# Shaping an antibody Fv against OsmE

This site on OsmE, an osmotically inducible lipoprotein of *Stutzerimonas nitrititolerans*, posed a problem of mixed chemistry. Charged side chains and polar backbone lay beside nonpolar patches, and any binder had to compensate for the water it displaced from the polar groups.

Target sequence: MLKHAFIAIGLVTAVSGCASNSQNPLDRVTYRGEPLVKDVKHGMSQERVLALGGEPSSVTPRTARPGLCQEYVLYHDGHETPYYVTFDSSGHVDGKGFLTCAQMEENQR

Starting Fv: VH: QVQLVESGGGLVQPGRSLRLSCAASGFTFRHINMHWVRQVPGKGLEWVSGINNRGDTTVYADFVKGRFTIARDNAKNSLFLQMNSLRAEDTALYYCAKVLPWSPDLFDGMDVWGQGTTVTVSS VL: AIQMTQSPSSLSASVGDRVTITCRTSQTSLGIFNWYQQKPGKAPKLLIYDDDSLESGVPSRFSGSGYGTDFTLTISSLQPEDFATYFCQQIYGYSMAFGQGTKVEIK

Co-folded model of the target and the binder:
């Protein structure tokens, strides 16, 4: 009389959603001399940021909270790196970093 | 007002477990990176673990070596530290701390700290 | 791993004195420095972030400076409420360390 043996089923767990966007931590070093990086401070006016960095590559409304996101492209040694500056509803800086505005917005959802 | 309140500390025997909690209020918790830092009274500060705002990146100090797990529940504005296989050297005051709100970096200045919760690991 | 040497480990000074606390790091000069104040029985308080930026509500007598591997916290005119322990912190990528602290005592 033969008994049949069963079954090792590997359990495949569901993959969670997209990982958060991360900036390269060395970009803060590479671009330390850039006015937008070294001189833009929390609470700074949009007019002052324009004076420091000139025209952004794009300006988009924020979606995770009220305000605007200005996106720049920083250049070093053949590489282009995105850099954002965000403003609150009063037009004062409340964020900056080495991501696109879209990547920053995705992280804040 | 921004506030962080730790709880879950206590006296435990070596090899046992504790779970620390940190209740956050006064800011948008899901936007903010968080850390646990510990201190032996009268001594220096020692970073333990960090977690990004969405909870999908966790980092740990080498001395915890897979014994501790950081987690967050953004719907409940809560940060957690599961501490397993506790040792006498884990005895400390444990703080939760939030990162500056304008920083995209997991590691940056920590502008608000809780009052701490004491963990004592002793036979 | 980052090695931080904070000096002095303690000091005594009079109200009105200029106080200087120095951190030296084994990591190359490319990190970010922060400074914290801790009073007995209290949590650390952020004073200076991003090398030289003053946190909101911190008196202007506090300043941060430095270059390379040496970073300095200065209190231009010590006040009685400045009696505390001061910690530096360096951040470099996914690595962080605190200095061992400097206890400032008022004469």
């Amino acid at each position: 009389m033969l008994k049949h043996a069963f079954i090792a089923i590997g359990l495949v767990t569901a993959v969670s959603g997209c990982a958060s966007n991360s900036q390269n931590p060395l970009d803060r070093v590479t671009y330390r001399g850039e006015p937008l990086v070294k001189d833009v401070k929390h609470g700074m006016s949009q007019e002052r940021v324009l004076a420091l960095g000139g025209e952004p590559s794009s300006v988009t409304p924020r979606t995770a909270r009220p305000g605007l996101c200005q996106e720049y492209v920083l250049y070093h040694d053949g590489h282009e790196t995105p850099y954002y500056v965000t403003f609150d509803s009063s037009g004062h800086v409340d964020g900056k970093g080495f991501l696109t505005c879209a990547q920053m917005e995705e992280n804040q959802r | 007002q921004v506030q962080l309140v730790e709880s879950g500390g206590g006296l435990v025997q070596p090899g046992r477990s504790l779970r620390l909690s940190c209740a956050a209020s006064g800011f948008t918790f899901r936007h903010i990176n968080m850390h646990w830092v510990r201190q032996v009274p009268g001594k220096g500060l020692e970073w333990v673990s960090g977690i990004n705002n969405r909870g999908d990146t966790t980092v740990y100090a080498d001395f915890v070596k897979g014994r501790f797990t950081i987690a967050r529940d953004n719907a409940k504005n809560s940060l957690f530290l599961q501490m397993n296989s506790l040792r006498a050297e884990d005895t400390a005051l444990y703080y939760c701390a939030k990162v500056l709100p304008w920083s995209p970096d997991l590691f940056d200045g920590m502008d608000v700290w809780g009052q701490g919760t004491t963990v004592t690991v002793s036979s | 791993a980052i090695q931080m040497t904070q000096s002095p480990s303690s000091l005594s000074a009079s109200v009105g004195d200029r106080v200087t606390i120095t951190c030296r790091t084994s990591q190359t000069s490319l990190g970010i420095f922060n400074w914290y104040q801790q009073k007995p029985g209290k949590a650390p308080k952020l004073l200076i972030y991003d090398d030289d930026s003053l946190e909101s509500g911190v008196p202007s007598r506090f300043s941060g400076s430095g270059y390379g591997t040496d970073f300095t916290l200065t209190i231009s005119s010590l006040q009685p409420e400045d009696f505390a322990t001061y910690f530096c912190q360096q951040i470099y990528g996914y690595s962080m360390a605190f200095g061992q602290g400097t206890k400032v005592e008022i004469k």

Nothing was measured experimentally; all structures and binding effects were computational predictions. The prefixes H: and L: mark the binder's heavy and light chains, and unprefixed residues belong to OsmE. Numbering is sequential along each chain. Each candidate was built on the best design so far, called the baseline.

## Candidate 1: H:Asp105→Glu, H:Asp108→Ser, L:Asp51→Val, L:Ser53→Phe

With these four replacements, predicted binding was far weaker than that of the starting baseline. Both heavy-chain aspartates had formed salt bridges with Arg28, and H:Asp105 had also hydrogen-bonded to Gln23. L:Asp51 had paired with Arg32, while L:Ser53 had hydrogen-bonded to Lys41. The candidate could not be placed reliably, but removing carboxylates opposite basic residues was a plausible cause.

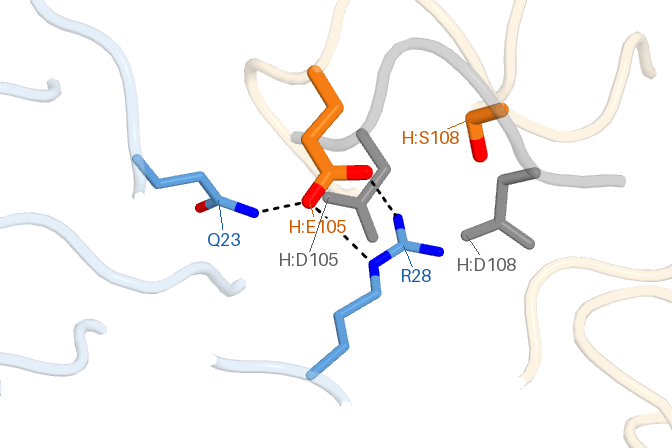
H:Asp105→Glu and H:Asp108→Ser beside Gln23 and Arg28, with old side chains gray, new ones orange and target residues blue. Only one of the repeated predictions is pictured each time, with dashes for its possible hydrogen bonds; only those that persist from model to model count as bonds in the text.

## Candidate 2: L:Asp50→Arg, L:Tyr94→Asp

The takeaway for this pair was that modelled binding deteriorated. L:Arg50 reached the Lys96 backbone, where aspartate had lacked a stable partner, but L:Asp94 gave up tyrosine's packing against Pro25. The binder shifted, gaining heavy-chain hydrogen bonds while losing others to Ser20 and the H:Asp105 salt bridge with Arg28. Those gains apparently fell short of the losses.

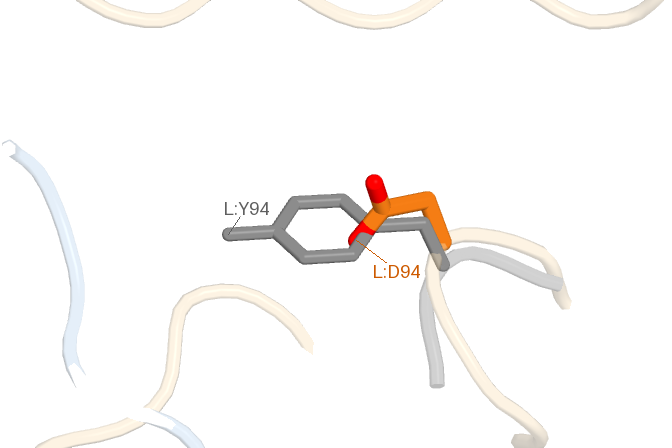
L:Tyr94→Asp, with the old binder superimposed on the new pose.

## Candidate 3: H:Arg30→Met, H:Arg54→Met

In this binder, the two methionines reduced predicted binding. H:Arg30 and H:Arg54 had hydrogen-bonded to the backbones of Gln108 and Glu106, respectively. Methionine retains much of arginine's length but cannot donate such bonds. That may explain the loss, although no dependable structure emerged.

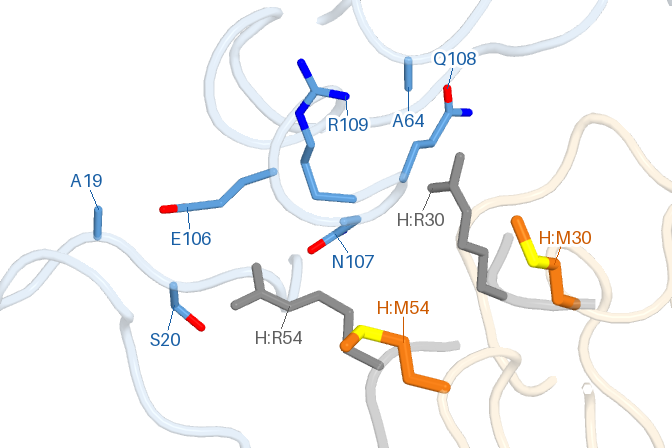
H:Arg30→Met and H:Arg54→Met, with target residues including Glu106, Asn107 and Gln108.

## Candidate 4: H:Arg30→Trp, H:Asp56→Lys

The computed reading of this pair was a probable loss in affinity. It removed the arginine that bonded to Gln108 and the aspartate that hydrogen-bonded to Ser20. Lysine reverses the charge and cannot accept hydrogen bonds, but the new geometry was too uncertain to assign blame.

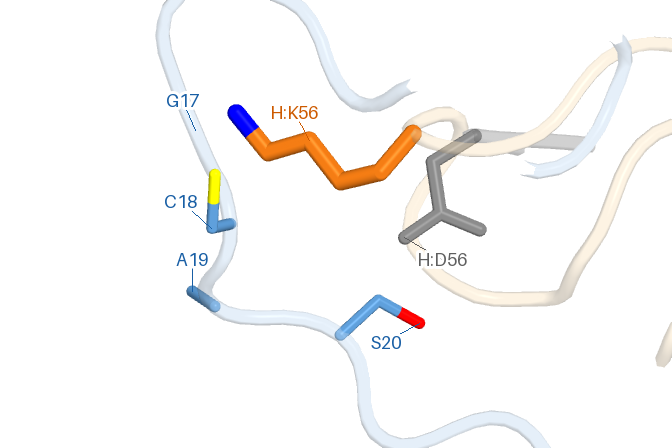
H:Asp56→Lys beside the target segment from Gly17 to Ser20.

## Candidate 5: H:Asp105→Tyr, L:Asp50→Ser, L:Ser53→Arg, L:Tyr92→Ser

Prediction placed this set far below the baseline. It removed an acidic partner of Arg28 and put a positive charge where serine had bonded to Lys41. L:Asp50 had made no lasting contact, and L:Tyr92 had only grazed Leu26. Without a trustworthy pose, poorer charge matching remained an inference.

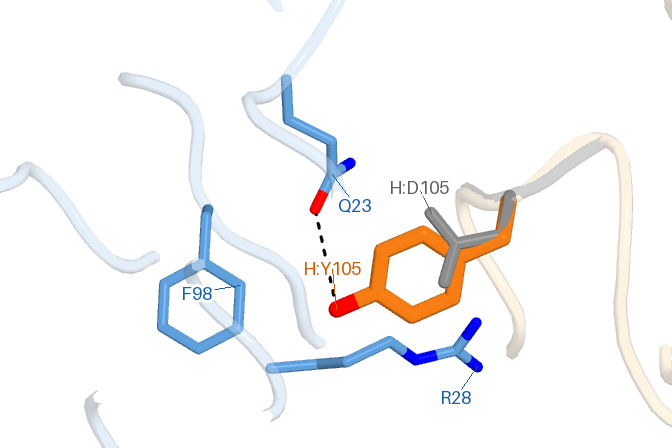
H:Asp105→Tyr with Gln23, Arg28 and Phe98.

## Candidate 6: H:Asp56→Ile, L:Asp50→Trp

This variant's computed binding was weaker than the baseline's. In a shifted pose, H:Ile56 rested against Ala19 instead of hydrogen-bonding to Ser20, and L:Trp50 found new packing against Val37 and Lys96. The added nonpolar contact seemingly did not repay the removal of two carboxylates.

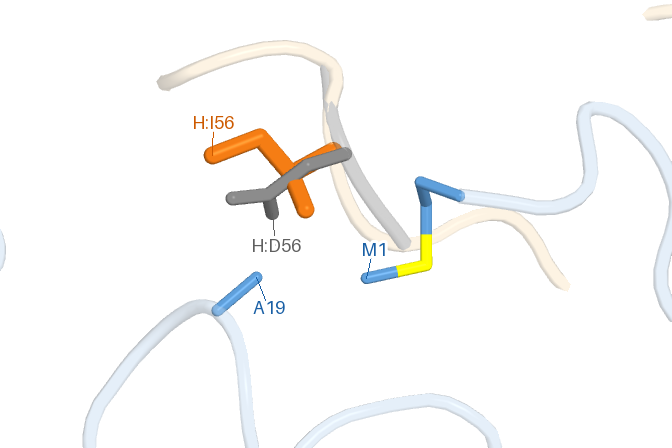
H:Asp56→Ile near Met1 and Ala19, with the old binder overlaid on the new pose.

## Candidate 7: H:Trp102→Asn, L:Tyr94→Val

For these replacements, the upshot was a decline in predicted binding. H:Trp102 had leaned on His42, whereas asparagine hydrogen-bonded to Arg65, Gln108 and the Asp94 backbone. L:Val94 kept contact with Pro25 and added Val12. The binder moved, gaining a salt bridge from L:Asp50 to Lys96 but losing bonds to Ser20 and Glu106. Because polar groups must shed water to pair, the new bonds may have been worth less than aromatic packing. The starting design remained the baseline.

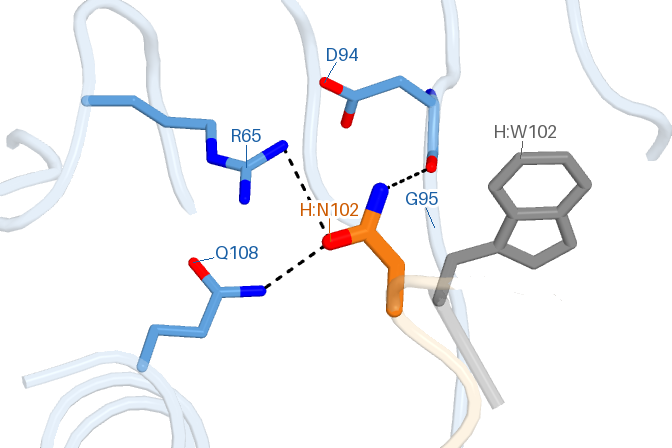
H:Trp102→Asn among Arg65, Asp94, Gly95 and Gln108, with the old binder overlaid on the new pose.

## Candidate 8: H:Pro104→Leu, H:Asp105→Glu

Together, these replacements in the third heavy-chain loop greatly boosted predicted binding. Proline had rested on Gln23; in the new pose, leucine reached Tyr84, Met104, Asn107 and Gln108. H:Glu105 lay against Arg28 without retaining aspartate's salt bridge. H:Asn53 gained a hydrogen bond to Asn107, and the H:Phe107 backbone gained one to Arg28, while bonds to Ser20 disappeared.

Leucine offers a branched nonpolar surface and lifts proline's backbone constraint, which may have let the loop seat better. Neither replacement was tested alone, and both entered the baseline.

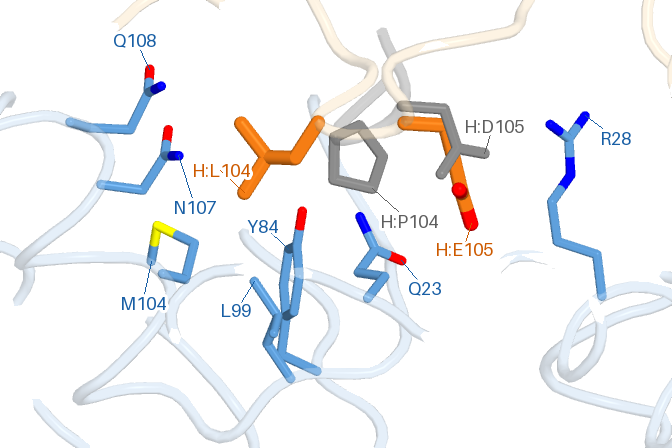
H:Pro104→Leu and H:Asp105→Glu, with target residues including Gln23, Arg28, Tyr84, Met104 and Gln108.

## Candidate 9: H:Trp102→Phe, L:Leu30→Tyr

The modelled verdict on this pair was a probable gain in affinity. Where tryptophan had contacted His42, phenylalanine settled against Lys41, His42 and the strand from Val93 to Lys96, forming a backbone-to-backbone hydrogen bond with Lys96. The smaller ring plausibly allowed a closer approach. L:Tyr30 lay against Arg32, replacing leucine's Val29 contact and backbone bond to Arg32, and the H:His31 backbone gained a bond to Gln108. Both replacements were carried forward.

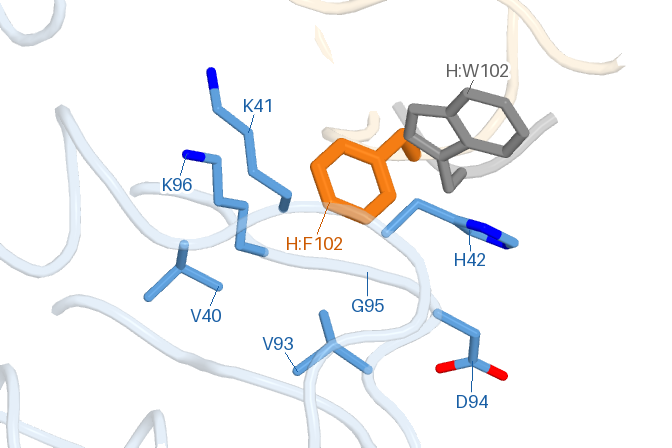
H:Trp102→Phe beside Lys41, His42 and the stretch from Val93 to Lys96.

## Candidate 10: H:Ser103→Phe, H:Phe107→Leu, L:Tyr30→Arg, L:Glu55→Gln

Computation put this combination above the baseline. As the pose adjusted, H:Phe103 preserved serine's backbone bond to Gln23 and added packing against Arg28 and Lys96, whose long cationic side chains can suit an aromatic ring. H:Leu107 lost the backbone bond to Arg28. L:Arg30 bonded to Arg32 through its backbone but brought like charges together, and L:Gln55, like its predecessor, had no stable contact. All four were kept, although their individual contributions were unresolved.

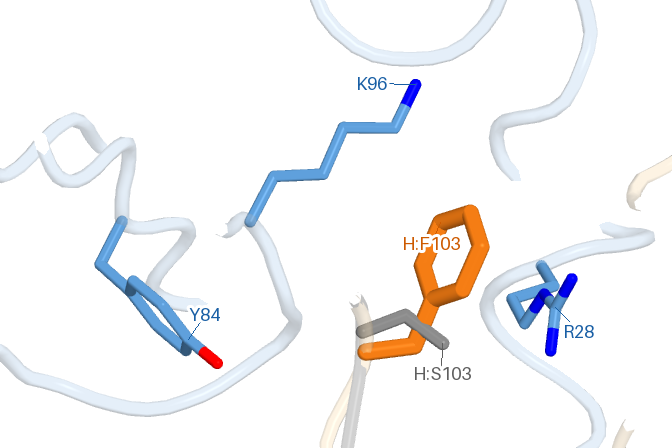
H:Ser103→Phe with Arg28, Tyr84 and Lys96.

## Candidate 11: H:Asp56→Asn, H:Phe103→Asn, L:Ile32→Tyr, L:Tyr92→Phe

This candidate's expected binding was on par with the baseline's. H:Asn103 retained the Gln23 backbone bond but surrendered the ring's packing, and L:Phe92 kept Val29 while losing Leu26. L:Tyr32 added a hydrogen bond to the Arg28 backbone and contact with Arg32. H:Asn56 stayed unengaged. Gains and losses may have cancelled in the shifted pose, and the baseline stood.

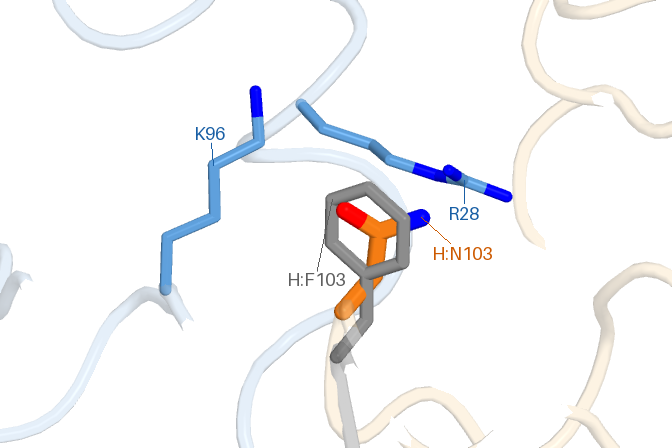
H:Phe103→Asn beside Arg28 and Lys96.

## Candidate 12: H:Arg54→Ser, L:Asp52→Leu

The result of this pair was a sharp deterioration in predicted binding. In the baseline, H:Arg54 formed a salt bridge with Glu106, and L:Asp52 formed one with Lys41. Neither new residue held a contact, and the displaced binder also lost interactions with Asn107 and Gln108. The charge pairs had probably helped to position neighbouring residues.

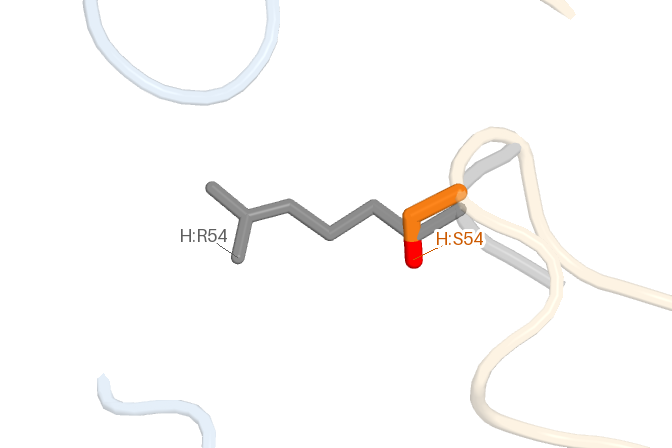
H:Arg54→Ser, with the old binder superimposed on the new pose.

## Candidate 13: H:His31→Arg, L:Tyr94→Gln

In this binder, these replacements left modelled binding essentially unaltered. H:Arg31 preserved histidine's Gln108 contacts and added a bond to the Ala64 backbone, but approached the positive Arg65. L:Gln94 only brushed Pro25. Repulsion and reduced packing may have offset the extra bond, and neither replacement was kept.

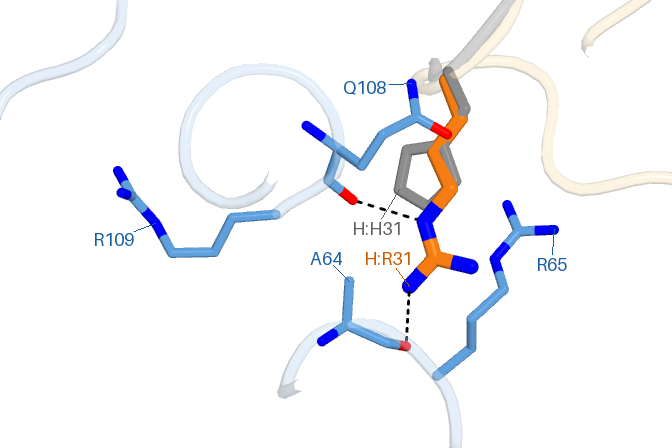
H:His31→Arg with Ala64, Arg65, Gln108 and Arg109.

## Candidate 14: H:Arg30→Met, H:Arg54→Gly, H:Asp56→Glu, L:Ser53→Met

The prediction for this set pointed to a large loss in affinity. H:Met30 lost arginine's bond to the Arg109 backbone, H:Gly54 lost the Glu106 salt bridge, and L:Met53 exchanged a hydrogen bond to Lys41 for packing. H:Glu56 gained bonds to Ser20, but the binder shifted and shed contacts with Asn107 and Gln108. Ser20 appeared to be a poor substitute for these partners.

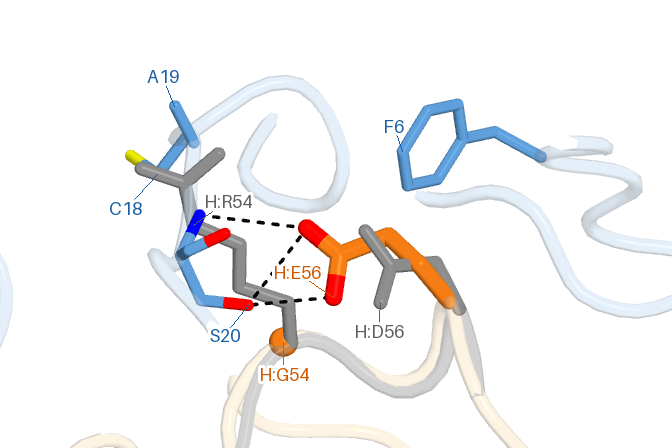
H:Asp56→Glu and H:Arg54→Gly near Phe6, Cys18, Ala19 and Ser20, with the old binder overlaid on the new pose.

## Candidate 15: H:Leu104→Ala, L:Arg30→Leu

Modelling placed this pair far below the baseline. H:Ala104 merely skimmed Gln23 and Tyr84, losing leucine's Gln108 packing and backbone bond to Gln23. The pose changed, and although H:Glu105 gained a bond to Gln23, bonds to Asn107 and Gln108 were lost. L:Leu30 packed against Arg32 instead of hydrogen-bonding to it. Since L:Leu30 had been present in candidate 8, shortening H:Leu104 was the likelier cause, though it was not isolated.

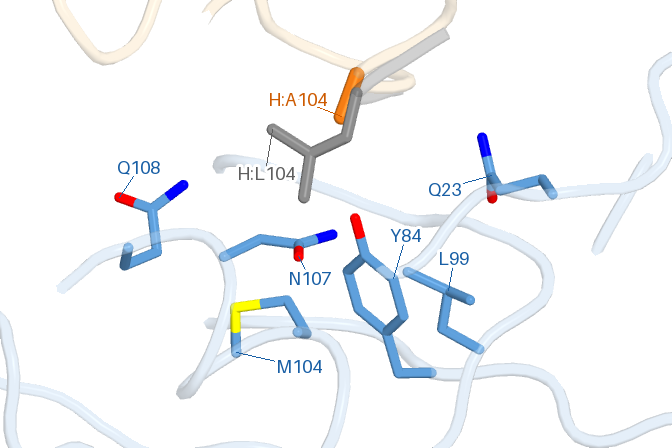
H:Leu104→Ala, with target residues including Gln23, Tyr84, Met104 and Gln108.

## The resulting design

Candidate 10 was the best overall, with a confidently modelled interface and far stronger predicted binding than the start. It carried H:Trp102→Phe, H:Ser103→Phe, H:Pro104→Leu, H:Asp105→Glu, H:Phe107→Leu, L:Leu30→Arg and L:Glu55→Gln.

Final Fv: VH: QVQLVESGGGLVQPGRSLRLSCAASGFTFRHINMHWVRQVPGKGLEWVSGINNRGDTTVYADFVKGRFTIARDNAKNSLFLQMNSLRAEDTALYYCAKVLPFFLELLDGMDVWGQGTTVTVSS VL: AIQMTQSPSSLSASVGDRVTITCRTSQTSRGIFNWYQQKPGKAPKLLIYDDDSLQSGVPSRFSGSGYGTDFTLTISSLQPEDFATYFCQQIYGYSMAFGQGTKVEIK

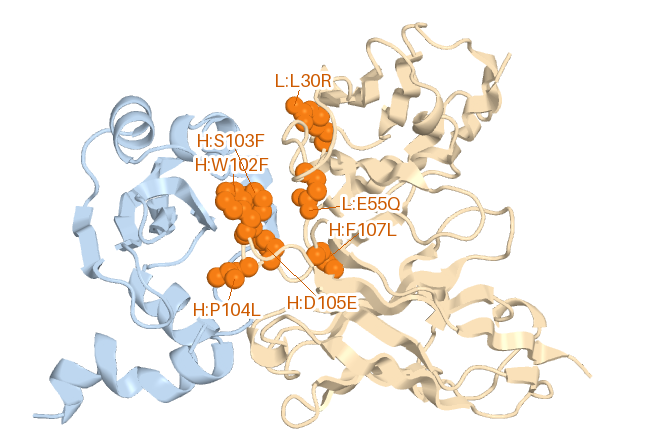
The final complex, with OsmE pale blue, the binder pale orange and side chains that differ from the start as orange spheres.

## What OsmE asked of a binder

The predictions favored nonpolar packing from the third heavy-chain loop: a compact aromatic, H:Phe102, against His42 and the Val93–Lys96 strand, and a branched aliphatic, H:Leu104, against Gln108. H:Phe103 added packing but appeared replaceable alongside other changes.

Around that loop, they favored complementary polar groups. H:Asp108 and L:Asp50 faced Arg28, L:Asp51 faced Arg32, and L:Asp52 and L:Ser53 engaged Lys41. H:Arg54 paired with Glu106, while H:Arg30, H:His31 and H:Asn53 hydrogen-bonded along Asn107 to Arg109.

Because replacements always came in groups, these preferences remained inferences. The predictions argued against stripping acids from opposite the basic patch, removing H:Arg54, shortening H:Leu104, or accepting new contacts at the expense of those around Asn107 and Gln108.